User: The target is a VRR-NUC domain-containing protein from a Candidatus Bathyarchaeota archaeon, and the binder is a nanobody.

Target sequence: MSKHRQAARIDANEKEIVKALRKIPNVTVQQGHDDLLCGYKGVTYWFEIKDPDKVFNKDGGFKKGAIKPSQEKLLENWTGHYQIVWELDQILKAMGICGT

Starting nanobody: QVQLQESGGGLVQAGGSLRLSCAASGRTLSTYTMGWFRQAPGKEREFVAAISSYGGNTKYVDSVKGRFTISRDNSKNTVYLEMNSLKPEDTAVYYCGADRPIGYVSSDPDDYDYWGQGTQVTVSS

Co-folded model of the target and the binder:
């Protein structure tokens, strides 16, 4: 259990997520400090990557300070695609990539 | 785990209004995208509306745009669907669903991990 849970948590790791995305045909990835811009079928997606162990309480809510005030403002006000993620599948679902 | 309970359904005349509630227990909804789906007899469950974890993004099926409003109150751990100008074709069992992508709203019922038991809405002509 412990190694399998650590491997699943490593899937939230930005390095492994970017590696997997770059294997997908017609997906482009521009890597920022802790975020990604992903291009697919003419649309740009803005993803903020978090480590779920550092951001979530046991009840499923956010730990204090896990979401910065600037990120909360983006979640509320940005009219493009901005999303906080911690695993690859969330990115694939947002971009409409089937079978993932 | 998240437990969802819908309420507020009932019988209403065409042109009337209803407000559905979905209360959660077990976990806070603050990190969940919440959706309303409906299922009429003999039909598949269809998307109605969804709202992102912080409420910044909403999505509606075209047939309810301008008539239905989804909202959330994270302090009460509750999601609402305000339904106005109801039509007989809105008759269905309405289900509340929870999915955990922060900031993204999905219209695909397969993306939702948790479901309520449903509440019946019947719109008479």

Where do they meet?

Expert: All structures and outcomes here are computed predictions, and none comes from an experiment. Numbering runs sequentially along each chain, without an antibody scheme.

The site includes a hydrophobic patch of target Phe56, Phe62, Leu75, Ile84 and Trp86. In the binder's CDR3 loop, Ile102 rests on this patch and forms a backbone hydrogen bond with target Ile84. Binder Thr31 in CDR1 and Tyr54 in CDR2 cover its edges, while binder Tyr104 and Asp111 in CDR3 reach target Lys93.

User: What does Y54I+R100A+Y104F do to the nanobody?

Expert: It is predicted to weaken binding. Originally, binder Tyr54 lies against target Phe62, Glu72 and Leu75, binder Arg100 hydrogen-bonds to the target's Gly60 backbone, and binder Tyr104 meets target Gln83, Lys93 and Ala94. The variant has no reliable placement, so its contacts are unknown.

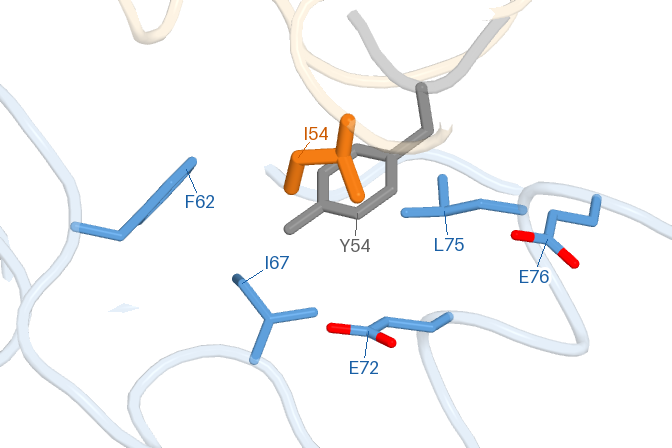
Y54I near target Phe62, Glu72 and Leu75, with the old side chain gray, the new one orange and target residues blue. These views use one predicted model apiece and draw its polar contacts as dashes; the text counts only contacts that most of the models share.

User: And T31N+P101T+D111Y?

Expert: Predicted affinity is lower than for the start. Binder Thr31 touches target Phe56, Gly61 and Phe62, while Pro101 in CDR3 grazes target Gln83. The new arrangement is uncertain, but tyrosine cannot reproduce binder Asp111's salt bridge to target Lys93, which may contribute.

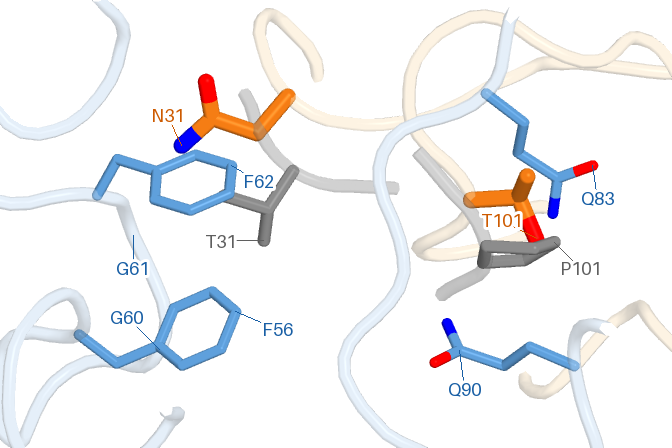
T31N and P101T with target Phe56, Gly60, Phe62 and Gln83.

User: What about P101A alone?

Expert: It is predicted to strengthen binding and becomes the running best. Binder Ala101 makes no lasting contact. Elsewhere, binder Tyr54 gains target Glu76, and binder Arg100 loses its bond to target Gly60. Removing proline's ring may let CDR3 settle more comfortably.

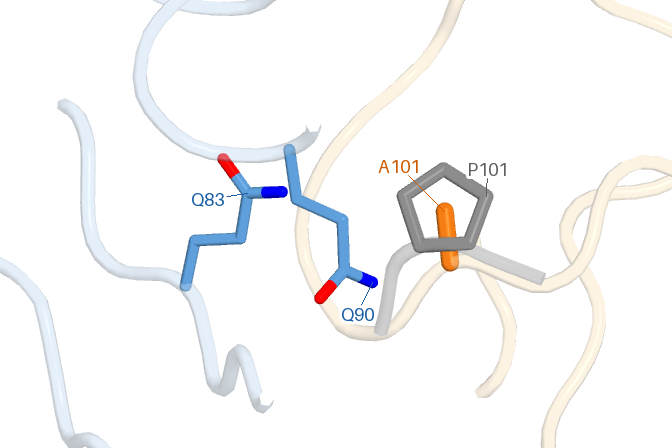
P101A beside target Gln83 and Gln90.

User: How does I102L+G103T+Y104W fare?

Expert: It is predicted to be damaging. These CDR3 substitutions reshape the side chain on the hydrophobic patch, replace a glycine skimming target Leu75, Tyr82 and Gln83, and enlarge the ring beside target Ala94. Crowding is plausible, though no dependable pose confirms it.

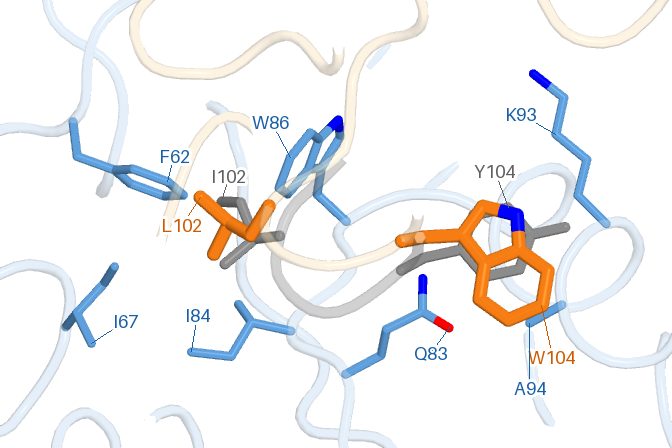
I102L and Y104W with target Phe62, Ile84, Trp86 and Ala94.

User: And T31L+Y54K+R100H+Y104M?

Expert: Predicted affinity is much lower. Contacts change in all three binder loops: Thr31 and Tyr54 lie on target Phe62 in the running best, Arg100 on target Trp86, and Tyr104 on target Ala94. The variant cannot be placed with confidence, and no single substitution can be blamed.

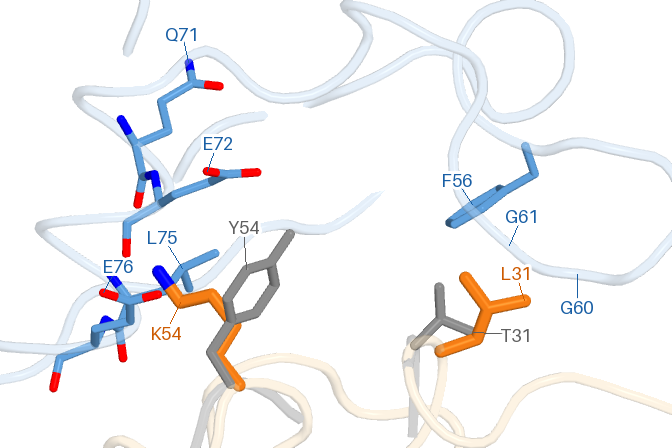
T31L and Y54K overlaid on the earlier pose, near target Phe56, Gly60, Glu72 and Leu75.

User: What happens with T31S+G55T+G56S+D111S?

Expert: The set is predicted to be advantageous and joins P101A in the running best. Binder Ser31 retains threonine's contacts with target Phe56 and Phe62 and its bond to the Gly60 backbone. In CDR2, Thr55 lies against target Leu75 and Glu76, where glycine had no stable contact, while Ser56 stays clear. Binder Ser111 exchanges the salt bridge to target Lys93 for a backbone hydrogen bond. The added CDR2 packing may help, but its effect is not isolated.

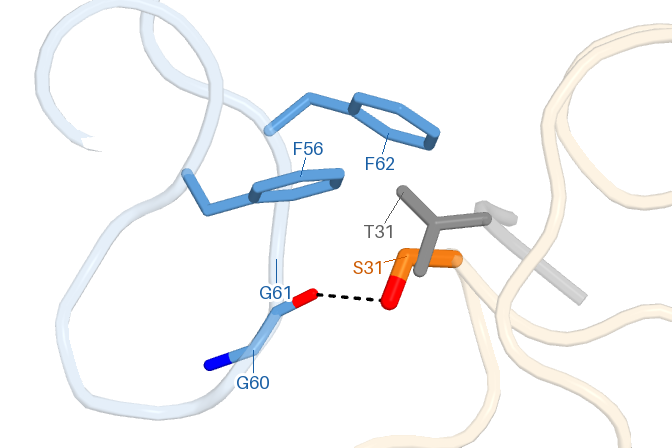
T31S beside target Phe56, Gly60, Gly61 and Phe62.

User: How about S31I+I102Y+S111W?

Expert: This is predicted to weaken binding greatly, and no trustworthy pose emerges. Bulky residues replace the binder serines bonded to target Gly60 and Lys93, and a large ring replaces isoleucine on the hydrophobic patch. These spots may lack the room.

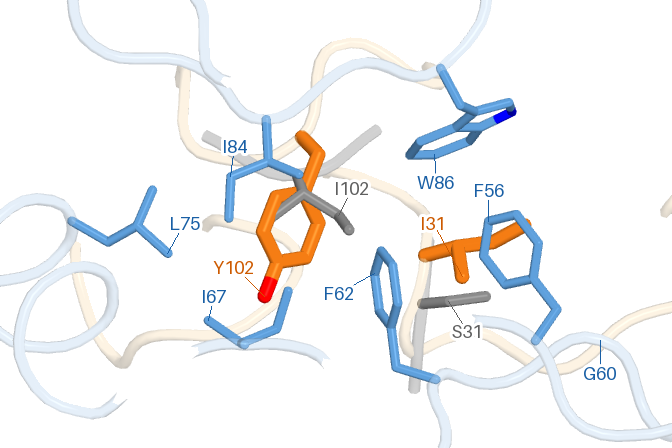
I102Y and S31I with target Phe56, Phe62, Ile84 and Trp86.

User: And R27W+S31P+Y54H?

Expert: Predicted affinity falls sharply. Binder Arg27 in CDR1 only brushes target Lys58 and Asp59, but binder Ser31 and Tyr54 both rest on target Phe62. Proline could distort CDR1, and histidine offers less hydrophobic surface, although the new geometry is unresolved.

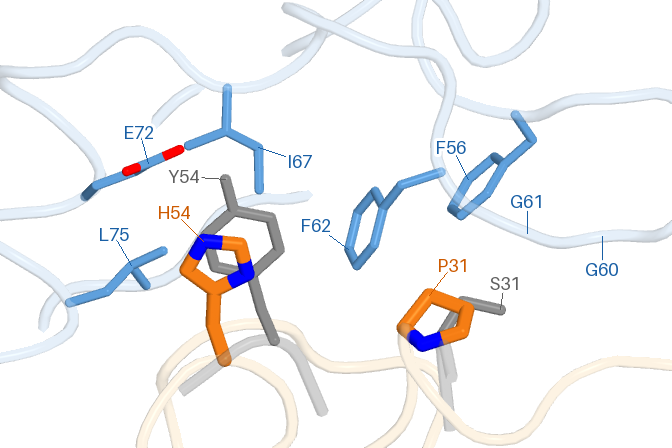
Y54H and S31P near target Phe56, Phe62, Ile67 and Glu72.

User: What does S106L do?

Expert: It is predicted to weaken binding. Leu106 in CDR3 reaches target Ala94, whereas serine had no steady partner. Binder Tyr104 leaves target Lys93 and Ala94 for Gly80, His81 and a backbone bond with Tyr82, and binder Arg100 loses target Phe56. The rearrangement apparently costs more than it gains.

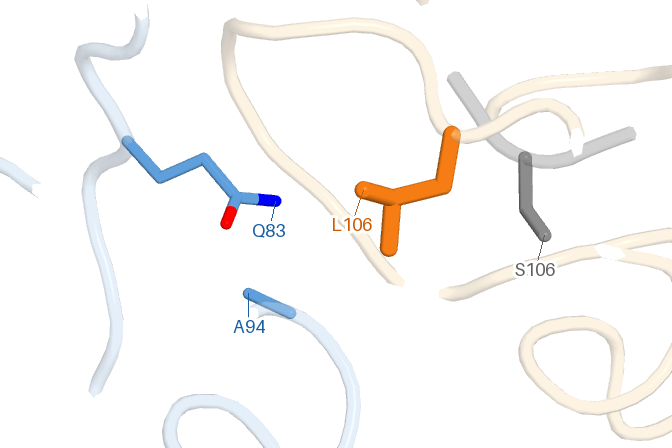
S106L beside target Gln83 and Ala94.

User: And S107T?

Expert: It is predicted to be tolerated, with affinity about unchanged, and is not carried forward. Neither side chain at this CDR3 position holds onto the target. Binder Tyr54 gains a hydrogen bond to target Glu72, without evident benefit.

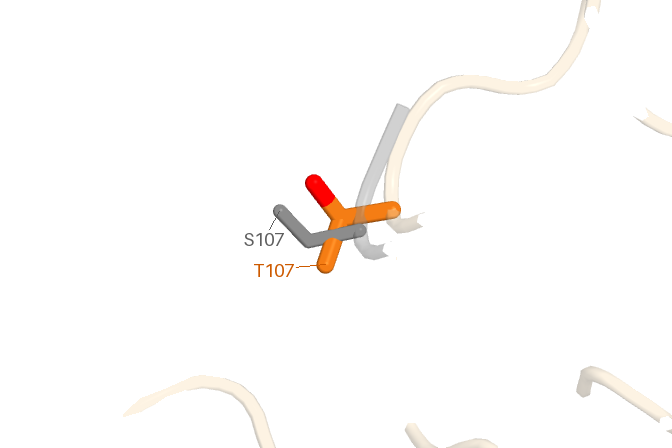
S107T, with no target residue close enough to draw.

User: What about I102P+G103N+Y104R+S111R?

Expert: It is predicted to be severely damaging. Proline lacks a backbone NH and could disrupt binder Ile102's pairing with target Ile84. Both arginines replace residues touching target Lys93, so charge repulsion is also possible. Neither idea can be checked without a credible pose.

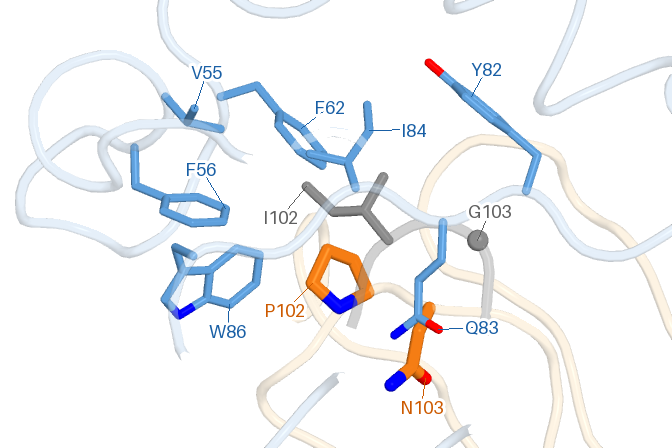
I102P and G103N overlaid on the earlier pose, with target Phe56, Tyr82, Ile84 and Trp86.

User: How does R27Y+S31T+Y54W+T55D compare?

Expert: Predicted affinity is lower. Binder Tyr27 settles against target Asp59, binder Thr31 keeps the bond to target Gly60, and binder Trp54 covers target Phe62, Glu72 and Leu75. However, binder Asp55 loses threonine's contacts with target Leu75 and Glu76, perhaps repelled by the glutamate. Binder Ser111 also loses its bond to target Lys93, so the cause may be shared.

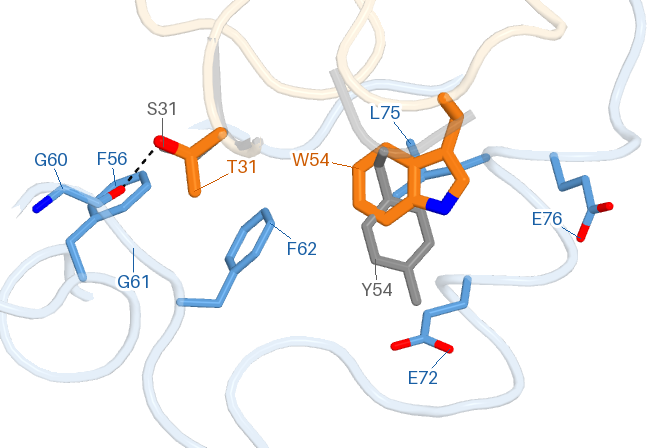
Y54W and S31T near target Phe56, Phe62 and Glu72, with the old binder overlaid on the new pose.

User: And Y54F+T55N+N57D+I102K?

Expert: Binding is predicted to be far weaker, with no reliable placement. The CDR2 substitutions alter residues that touch target Phe62 and Glu76 or, for binder Asn57, bond to the target's Leu75 backbone. Binder Lys102 would bring a charge onto the hydrophobic patch, a likely but unisolated penalty.

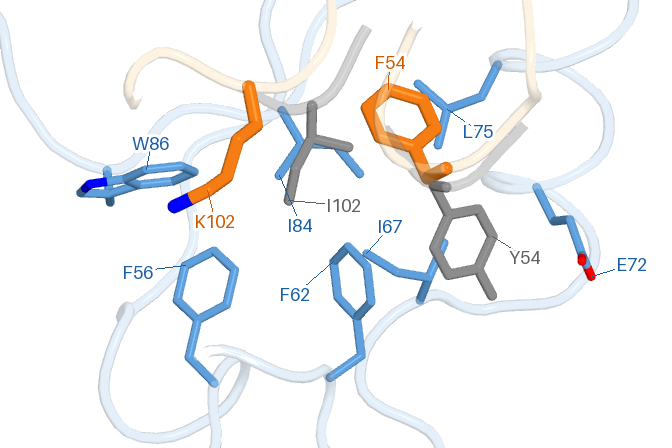
I102K and Y54F overlaid on the earlier pose, with target Phe56, Phe62, Leu75 and Ile84.

User: What does G103K do alone?

Expert: It is predicted to weaken binding. Lysine contacts target Gln83 more fully than glycine does, and binder Asp113 gains a salt bridge to target Lys93. Yet binder Ile102 loses target Phe56, and binder Tyr104 loses target Gln83 and Lys93. A side chain here seems to displace its neighbours.

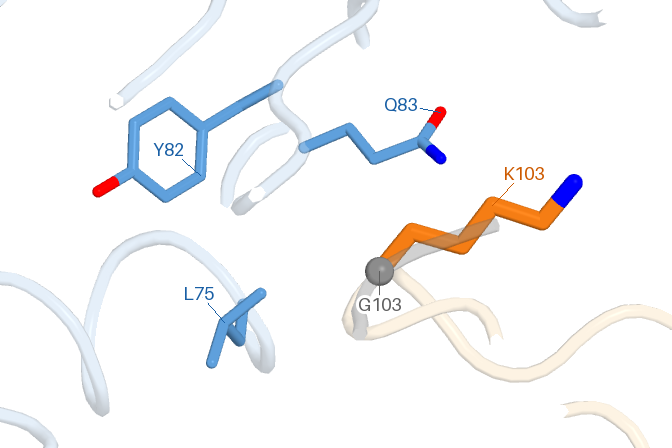
G103K beside target Leu75, Tyr82 and Gln83.

User: And S106L+S107T+D108R?

Expert: Predicted affinity is higher, making this the running best. None of the three original CDR3 residues has a steady contact. Now binder Leu106 touches target Ala94, binder Thr107 remains free, and binder Arg108 hydrogen-bonds to the backbone of target Lys93 and Ala94. The pose shifts, and binder Arg100 leaves target Phe56 and gains salt bridges to Glu87 and Asp89, while binder Asp99 loses one to target Lys93.

Since S106L alone is unfavorable and S107T neutral, D108R probably makes the difference, though it may need its partners. Arginine suits the exposed carbonyls near a helix end.

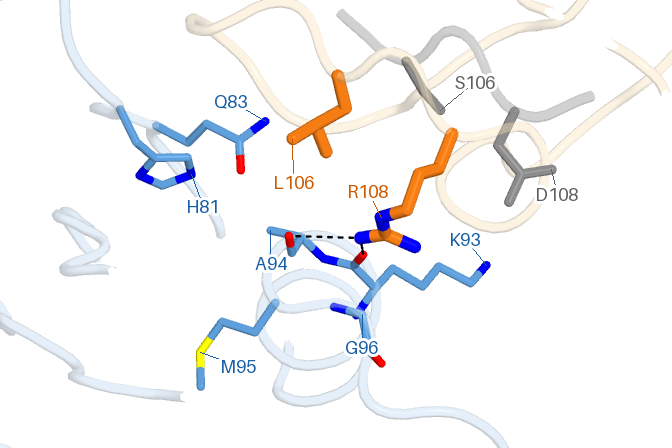
D108R and S106L with target Gln83, Lys93, Ala94 and Met95.

User: What about T55P+D99E+I102V?

Expert: It is predicted to be very damaging. Binder Asp99 only grazes target Gln83, but proline constrains CDR2 where it meets target Leu75 and Glu76, and valine offers the hydrophobic patch less surface. Poorer packing is a guess, since the placement is uncertain.

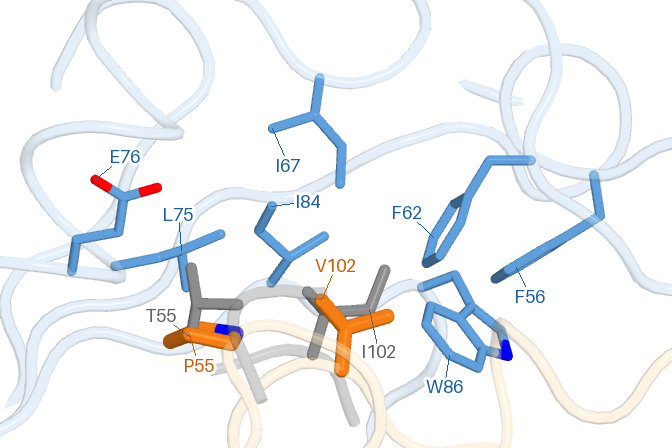
I102V and T55P with target Phe62, Leu75, Glu76 and Ile84.

User: And S30G+S53D+Y104N+L106K?

Expert: Predicted affinity is much lower. Binder Ser30 and Ser53 lightly touch target Phe62, binder Tyr104 lies on target Gly80 and His81, and binder Leu106 on target Ala94. Polar replacements may suit these surfaces poorly, but the variant has no convincing pose to inspect.

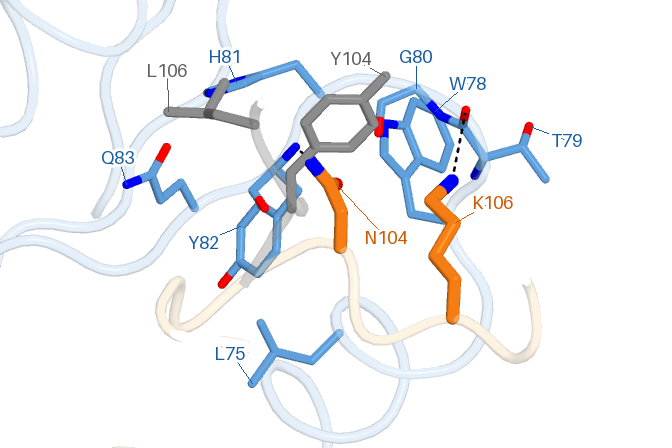
Y104N and L106K near target Gly80, His81, Tyr82 and Gln83.

User: How does Y54R+A101T+L106F fare?

Expert: It is predicted to weaken binding substantially. Binder Arg54 keeps tyrosine's packing partners and turns its hydrogen bond with target Glu72 into a salt bridge. Binder Thr101 and Phe106 both press on target Gln83. Meanwhile, binder Arg100, Tyr104 and Ser111 lose polar links to target Asp89, Gln83 and Lys93, respectively. Crowding may unsettle CDR3, though the contacts only partly explain so large a drop.

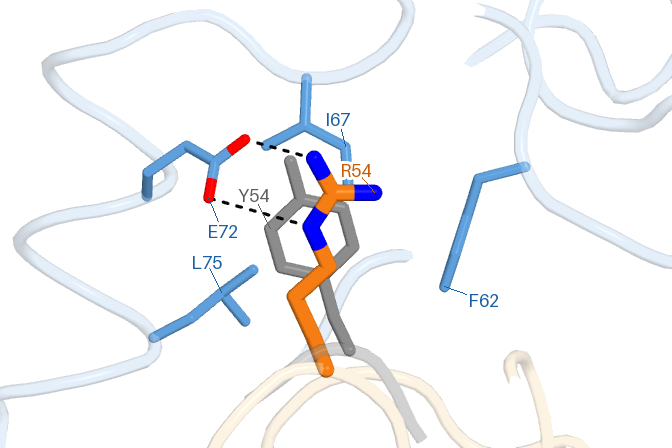
Y54R beside target Phe62, Ile67, Glu72 and Leu75.

User: Which design is best overall?

Expert: The one carrying T31S+G55T+G56S+P101A+S106L+S107T+D108R+D111S. Its predicted affinity is much higher than the start's, and its interface is modelled with moderate confidence.

Final sequence: QVQLQESGGGLVQAGGSLRLSCAASGRTLSSYTMGWFRQAPGKEREFVAAISSYTSNTKYVDSVKGRFTISRDNSKNTVYLEMNSLKPEDTAVYYCGADRAIGYVLTRPDSYDYWGQGTQVTVSS

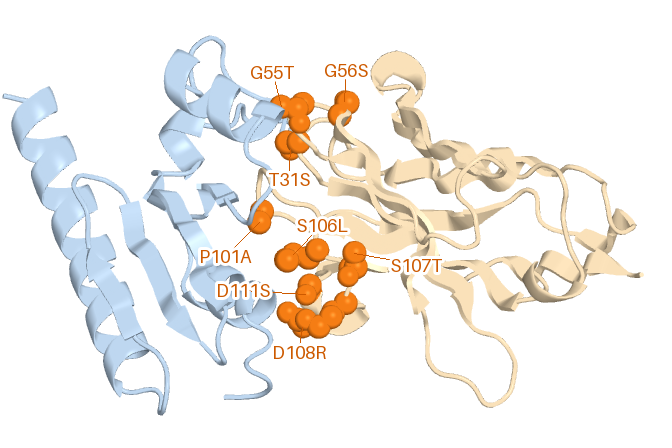
The final complex, with the target pale blue, the binder pale orange and side chains that differ from the start as orange spheres.

User: What does this target want from a binder?

Expert: The predictions favor a hydrophobic centre, with binder Ile102 on target Phe56, Phe62, Leu75, Ile84 and Trp86. Aromatic residues flank it: binder Tyr54 covers target Phe62 and bonds to Glu72, while binder Tyr104 rests on target Gly80 and His81 and pairs with the Tyr82 backbone. Every variant replacing any of these three fares worse, though always alongside other substitutions.

Around them, the predictions favor compact binder residues: Ser31, Thr55, Asn57 and Ser111 for close packing or hydrogen bonds, and Ala101 and Gly103 beside the central isoleucine. At the rim, they favor binder Arg100 facing target Glu87 and Asp89, and binder Arg108 with Leu106 near target Ala94.

They argue against lysine at binder position 103 and Leu106 on its own. More tentatively, they disfavor charge or proline at binder position 102, bulk at 31 and 111, and an acid at 55. A new contact is worth little if making it dislodges established ones.